# Side-chain substitutions in a minibinder for a MarR-family regulator

A lone histidine, carried on a loop, stood out in an otherwise helical site rich in arginine. The site belonged to the target, a DNA-binding transcriptional regulator of the MarR family.

Target sequence: MTEPTAPPERPAPGEPHPDSARLADELTSVAGLLMRRLRTQSARSLLSPTQRSALSRLDREGPMTTAALARAEHVRPQSMRATLGYLHEQGLVARAPDPEDGRQSVVSVAERGRTVLAEVRAAKRTWLTHALDTQLSPEERALVAEAVTLLGKVVEG

Starting minibinder, 64 residues: PSKEFYRTLEQAFLDDDEHGLKNFVRDLLEESGDEDDEEVQVALFAYNFFFSDEEPVSLDELLA

Folding the sequences together gives this model.
């Protein structure tokens, strides 16, 4: 008969549990290091920050006029036209006349543009997948999987 | 914050979209009019967590 584990002692009201405080510090530190490593996996993007932001917004929000996109990105219309011109030249976006106002264009993400964004996302996943496979045992990966579930519970609570 | 709010933060990280997240913080501040708004502060924290190298930037510094 295995002896049941006693429940942890509760701290006084208003005081954080000592183990919880230490765990919070360690988790925050490791999470920050992990984010830094993940960020470096996609730092080699071929798009400028403004080009990537415009493309990402179009992918997230769907087709937009140039004027609406300029407002959303907090830039002048002339600047957005230049950004979209480059993206269009590279085949990453498509243009069509706005049926409500023929003086405007509606811009949308082209298939190649979606592929570029998917590649940025995949680089982070590829690195992490490889690191988990090569640096952890199957049992350790199972523990990480359980930890991820528990952390999901914490962020939802 | 809503599930869509957090999805926006996550997508900014996954797309490496520092500029877009900065603009999202700006939009949240303009909508609330309050620097202490919960969504403004969470988005600012996310920006610093995802994209700041050494020192976190303040709201004023980010939107300057």
């Amino acid at each position: 008969m295995t002896e049941p584990t006693a429940p942890p002692e509760r701290p006084a009201p208003g005081e954080p549990h000592p183990d919880s405080a230490r765990l919070a510090d360690e988790l925050t530190s490791v999470a920050g290091l992990l984010m830094r490593r993940l960020r470096t996996q996609s730092a080699r993007s071929l798009l400028s920050p403004t080009q990537r932001s415009a493309l990402s917004r179009l992918d997230r929000e769907g087709p937009m006029t140039t004027a609406a996109l300029a407002r959303a990105e907090h830039v002048r219309p002339q600047s957005m036209r230049a950004t979209l011109g480059y993206l269009h030249e590279q085949g990453l976006v498509a243009r069509a006349p706005d049926p409500e106002d023929g003086r405007q264009s509606v811009v949308s993400v082209a298939e190649r543009g979606r592929t570029v964004l998917a590649e940025v996302r995949a680089a982070k996943r590829t690195w992490l997948t490889h690191a988990l496979d090569t640096q952890l045992s199957p049992e350790e990966r199972a523990l990480v999987a359980e930890a991820v579930t528990l952390l999901g519970k914490v962020v939802e609570g | 914050p809503s599930k869509e709010f957090y999805r926006t933060l996550e997508q900014a990280f996954l797309d490496d979209d520092e500029h877009g997240l900065k603009n999202f913080v700006r939009d949240l501040l303009e909508e609330s009019g309050d620097e202490d708004d919960e969504e403004v502060q969470v988005a600012l924290f996310a920006y610093n967590f995802f994209f700041s190298d050494e020192e976190p930037v303040s709201l004023d510094e980010l939107l300057a």

All structures and binding effects described here were computed, and none was measured in an experiment. Each variant carried substitutions in the binder and was compared with the baseline, the best design up to that point.

## Phe13→Gln

Phe13→Gln left predicted affinity about the same. In the binder's first helix, Phe13 had rested against the target's Met35, Leu38 and Lys124. Glutamine kept the Met35 contact and made a backbone hydrogen bond to Lys124, while binder Asp16 gained a salt bridge to that lysine, perhaps offsetting the lost packing. Phenylalanine stayed.

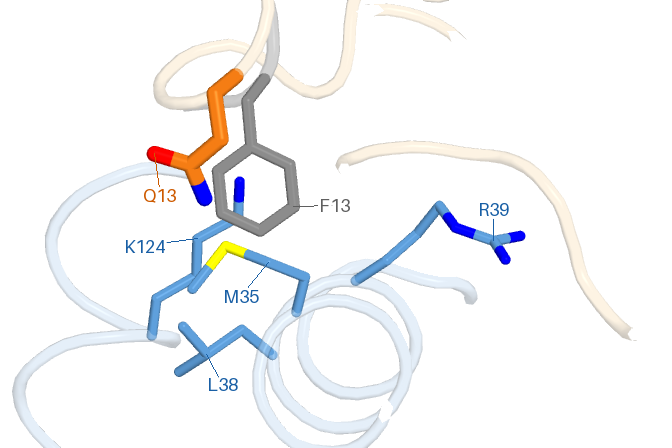
Phe13→Gln, with the old side chain in gray, the new in orange, and target Met35, Leu38, Arg39 and Lys124 in blue. Dashes in these pictures mark polar contacts in a single prediction; the text counts only contacts that most of the models share.

## Phe13→Gly

Phe13→Gly was predicted to diminish binding greatly, and no reliable complex emerged. Unlike glutamine, glycine has no side chain to reach target Met35, and it may also have loosened the helix.

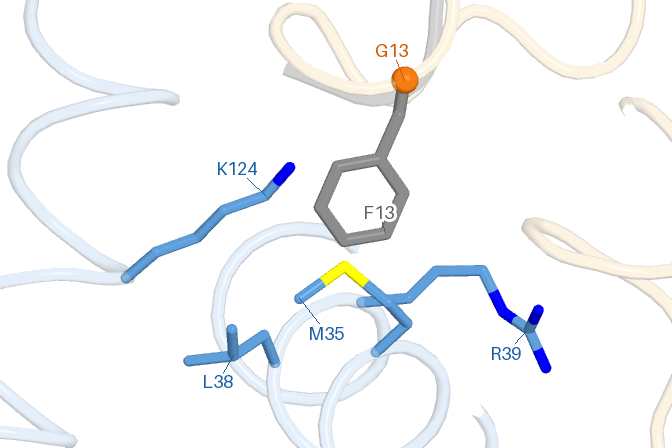
Phe13→Gly beside target Met35, Leu38, Arg39 and Lys124.

## Ala12→Phe and Phe50→Met

With Ala12→Phe and Phe50→Met, predicted affinity increased, and both entered the baseline. Binder Ala12 had lacked a stable contact, whereas phenylalanine lay against target Arg60, a plausible partner for an aromatic ring. In the third helix, methionine only grazed target Met35 and Arg39, where the old ring had packed against Met35.

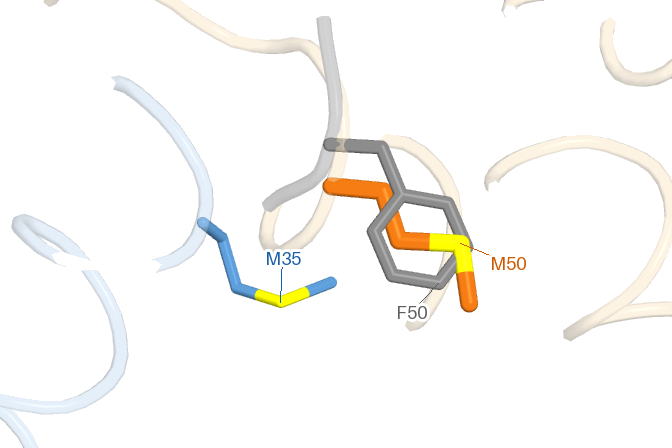
Phe50→Met beside target Met35.

## Gln11→Ser, Glu31→Ala and Met50→Phe

Combining Gln11→Ser, Glu31→Ala and Met50→Phe was expected neither to help nor to hurt, so none was kept. Binder positions 11 and 50 made only glancing contacts before and after, and position 31 had no steady partner. Restoring Phe50 at no apparent cost hinted that Phe12 explained the earlier gain, though it did not isolate that effect.

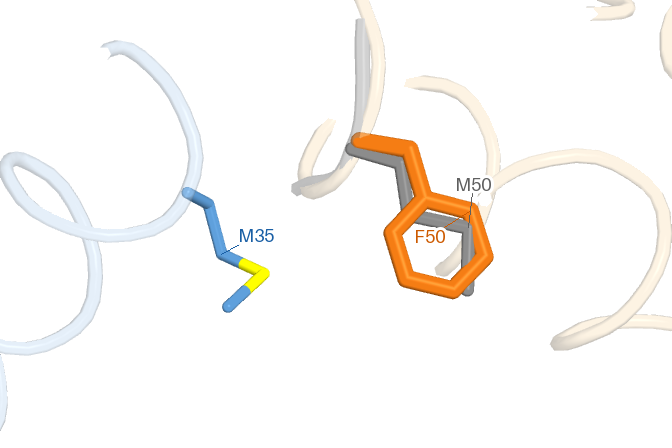
Met50→Phe beside target Met35.

## Thr8→Glu

Thr8→Glu made little difference to predicted binding and was not retained. Neither side chain held a contact from this first-helix position, suggesting that extra negative charge without a partner offered little, even at a basic site.

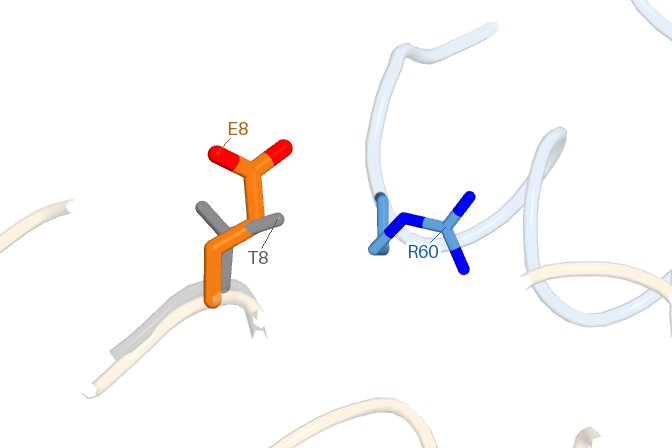
Thr8→Glu shown with target Arg60.

## Glu30→Gln

Predicted affinity held steady with Glu30→Gln, and the baseline stood. Both side chains merely brushed the target's loop histidine, His74, from the second helix, so the charge there seemed unimportant.

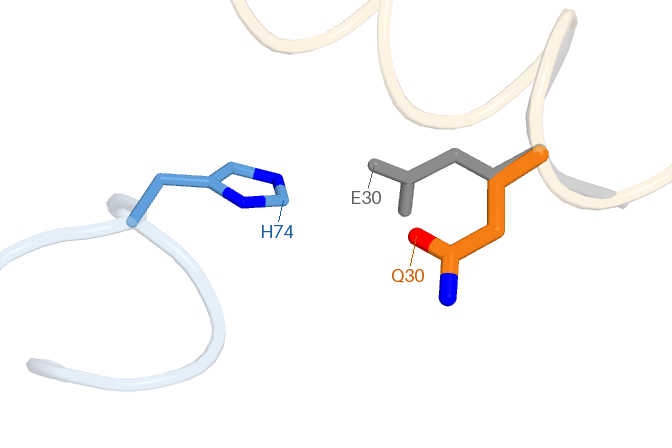
Glu30→Gln near target His74.

## Phe12→Gln, Asp15→Gln and Asp17→Thr

The variant with Phe12→Gln, Asp15→Gln and Asp17→Thr was predicted to bind far more weakly and could not be placed reliably. In the baseline, binder Phe12 met target Arg60, while binder Asp15 formed a hydrogen bond to target Ser56 and a salt bridge to target Arg121. Asp17, in the following binder loop, hydrogen-bonded to target Ser53. Losing any of these could have mattered.

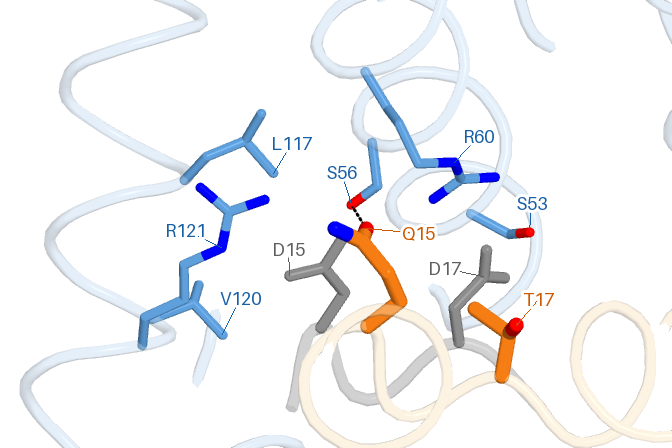
Asp15→Gln and Asp17→Thr with target Ser53, Ser56, Arg60 and Arg121.

## Thr8→Tyr and Asp15→Trp

Together, Thr8→Tyr and Asp15→Trp were expected to hurt binding. Tyrosine reached target Arg60, and tryptophan lay against target Ser56 and Arg121, but the aspartate's hydrogen bond and salt bridge vanished. Binder His19 also lost touch with target Pro49. The added packing apparently could not replace well-matched polar contacts.

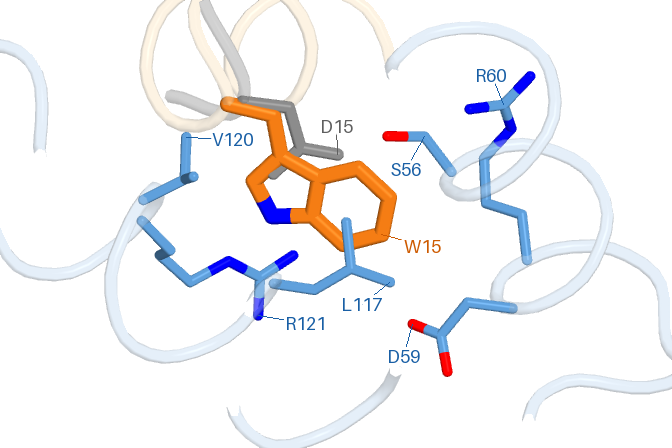
Asp15→Trp among target Ser56, Asp59, Arg60 and Arg121.

## Phe12→Ala, Leu28→Ile and Ser52→Gly

Predicted affinity decreased with Phe12→Ala, Leu28→Ile and Ser52→Gly. Alanine gave up the contact with target Arg60, and binder position 28 had no stable contact either way. The loop glycine traded a faint touch on target Arg36 for a backbone hydrogen bond to target Arg39. Losing the ring was a likely cause, although a more flexible loop could have contributed.

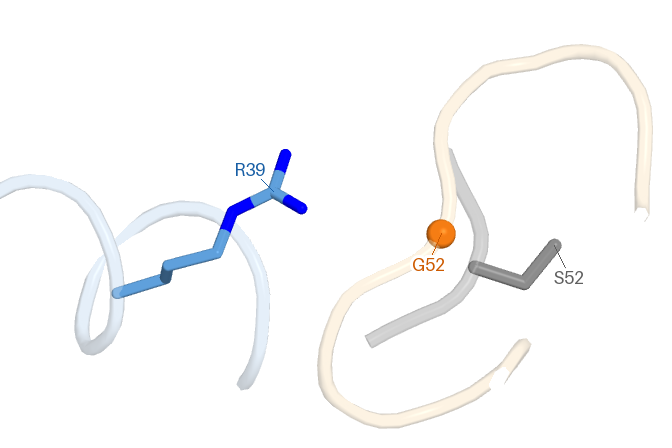
Ser52→Gly beside target Arg39.

## Phe13→Val and Asn23→Ser

Phe13→Val with Asn23→Ser was predicted to diminish binding. Valine made a backbone hydrogen bond to target Lys124 but lost the ring's packing against target Met35, Leu38, Arg39 and Lys124. Serine, in the second helix, preserved a hydrogen bond to the backbone of target Glu73 but no longer leaned on target His74. Both replacements may have been too short.

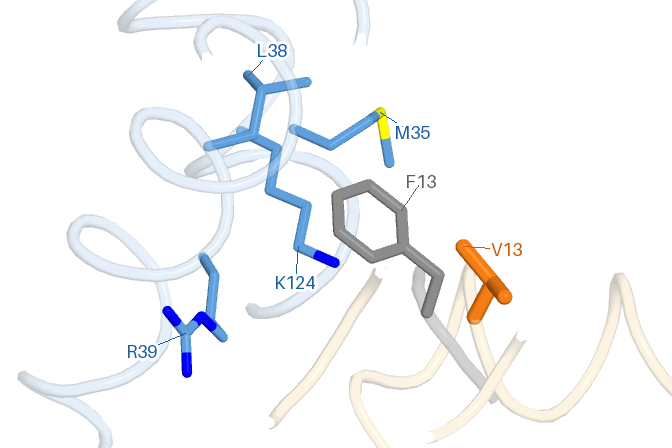
Phe13→Val with target Met35, Leu38, Arg39 and Lys124.

## Leu14→Trp and His19→Gln

Leu14→Trp and His19→Gln left predicted binding essentially unchanged and were set aside. Tryptophan settled against target Lys124 and Arg125, where leucine had only skimmed the surface. Glutamine kept contact with target Pro49 and Ser53 but not Thr50, and binder Asp15 lost its hydrogen bond to target Ser56. Gains and losses may have cancelled.

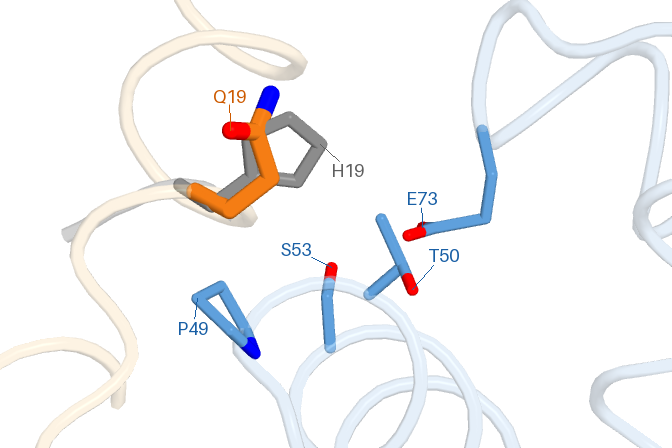
His19→Gln with target Pro49, Thr50, Ser53 and Glu73.

## Asp17→His

Asp17→His was expected to hurt binding severely, and it yielded no trustworthy bound structure. The aspartate had both touched and hydrogen-bonded to target Ser53. A bulkier, mostly neutral ring probably fitted this loop position poorly.

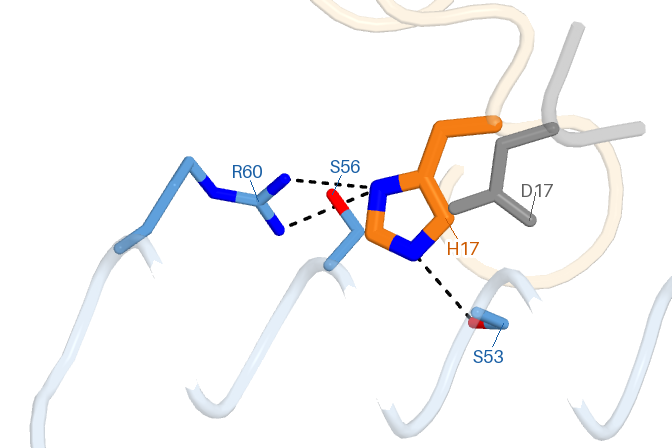
Asp17→His with target Ser53, Ser56 and Arg60.

## Asp16→Asn, Leu28→Ala and Phe49→Leu

The variant carrying Asp16→Asn, Leu28→Ala and Phe49→Leu was predicted to bind more tightly and became the baseline. In the loop, asparagine kept the hydrogen bond to target Ser42, lost a backbone bond to target Arg52, and gained a hydrogen bond to target Lys124 and packing against target Val120. Binder position 28 still lacked a contact, and leucine only grazed target Gly32 and Met35, where phenylalanine had covered target Ala31 and Met35. No single substitution could be credited.

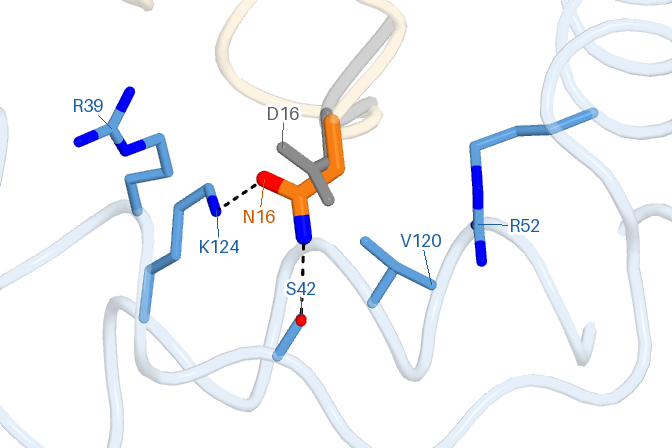
Asp16→Asn among target Ser42, Arg52, Val120 and Lys124.

## Phe13→Gln and Asp15→Trp

With Phe13→Gln and Asp15→Trp, predicted affinity decreased sharply, leaving no dependable pose. The pair removed both the ring against target Met35 and Leu38 and the charge facing target Arg121. Glutamine alone had been tolerated in the starting design, perhaps because binder Asp15 still held the helix in place.

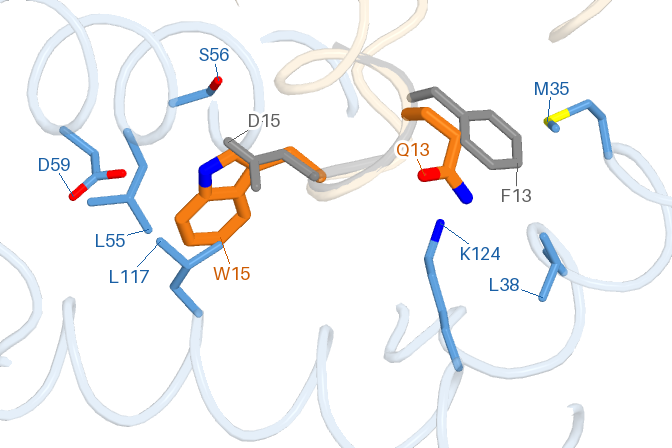
Phe13→Gln and Asp15→Trp with target Met35, Leu38, Ser56 and Lys124.

## Leu14→Trp

On its own, Leu14→Trp had no clear effect on predicted affinity, so leucine remained. Tryptophan again reached target Lys124 and Arg125, but binder Phe13 lost contact with target Arg39, and binder Asn16 lost its bond to target Lys124. The large ring seemed to gain contacts at its neighbors' expense.

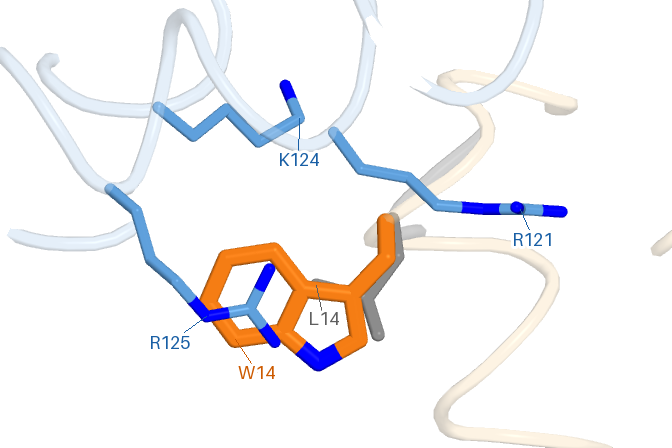
Leu14→Trp beside target Arg121, Lys124 and Arg125.

## His19→Leu

His19→Leu was predicted to boost binding and was carried forward. From the second helix, leucine packed against target Pro49 and Ser53, dropping histidine's contact with target Thr50. Glutamine had touched the same residues in an earlier, neutral variant, so contacts alone did not explain the gain. A nonpolar side chain may simply have suited the proline ring better.

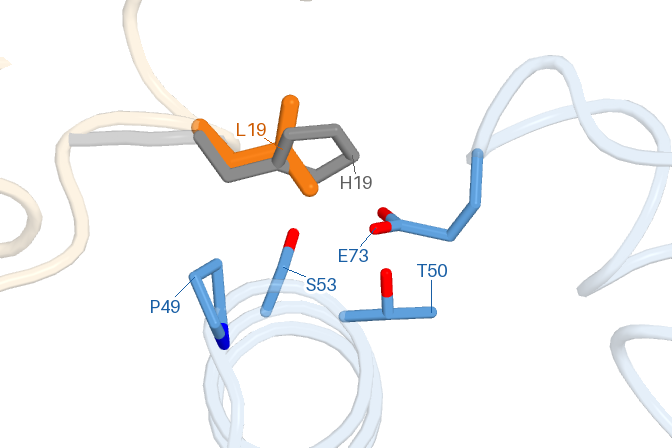
His19→Leu with target Pro49, Thr50, Ser53 and Glu73.

## Gln11→Trp and Asn23→Asp

Gln11→Trp with Asn23→Asp was predicted to diminish binding greatly. Tryptophan rested on target Arg60, as glutamine had. Aspartate still touched target His74, but it could not donate asparagine's hydrogen bond to the backbone of target Glu73, and it brought negative charge close to that glutamate. Repulsion was a plausible cause, although binder Phe51 also lost its backbone bond to target Arg39.

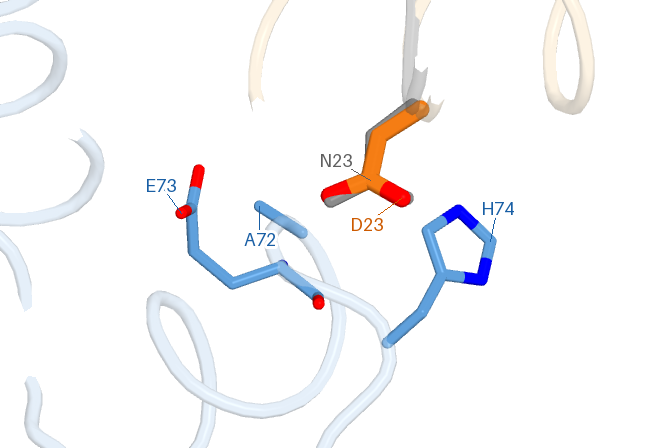
Asn23→Asp beside target Ala72, Glu73 and His74.

## Asp17→Met and Asp27→Ala

The variant with Asp17→Met and Asp27→Ala was predicted to bind much more weakly, and its position on the target was uncertain. In the baseline, binder Asp17 packed against target Ser53, and binder Asp27 hydrogen-bonded to target His74. The result echoed the earlier sensitivity at position 17, though either loss could have contributed.

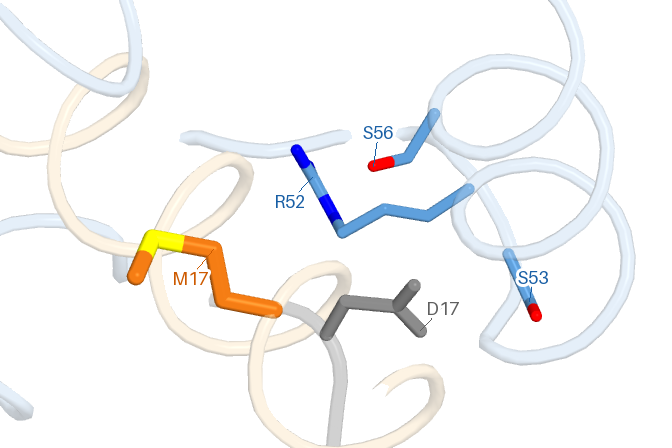
Asp17→Met, overlaid on the earlier design's pose, with target Arg52, Ser53 and Ser56.

## The final design

The best design was the baseline established by His19→Leu, which also carried Ala12→Phe, Asp16→Asn, Leu28→Ala, Phe49→Leu and Phe50→Met. It was predicted to bind far more tightly than the starting design, and its interface was modelled with confidence.

Final sequence: PSKEFYRTLEQFFLDNDELGLKNFVRDALEESGDEDDEEVQVALFAYNLMFSDEEPVSLDELLA

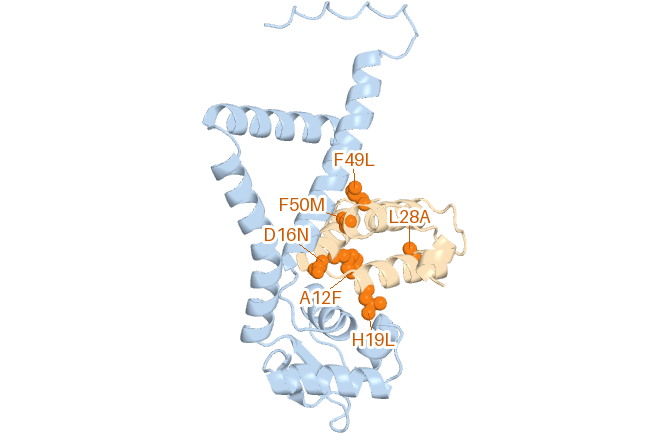
The whole final complex, with the target in pale blue, the binder in pale orange, and side chains that differ from the start as orange spheres.

## What this target wanted from a binder

The predictions favored an interface centered on the binder's first helix and the following loop. Aspartate suited position 15, facing target Ser56 and Arg121, and position 17, against target Ser53. Position 13 appeared to need a side chain long enough to reach target Met35, such as phenylalanine or glutamine. Phenylalanine at 12, against target Arg60, and asparagine at 16, bonded to target Ser42, were favored within combinations.

In the second helix, the predictions favored nonpolar leucine at 19 beside target Pro49, and neutral asparagine at 23 beside target Glu73 and His74. Binder Arg26 and Asp27 also engaged that histidine, while binder Phe51 and Asp53 held target Arg39, though none of these was tested alone.

The predictions argued against replacing binder Asp15 or Asp17, shrinking position 13 to glycine and, less certainly, placing an acid near target Glu73. Extra bulk at binder position 14 and charge changes at positions 8 and 30 brought no expected benefit.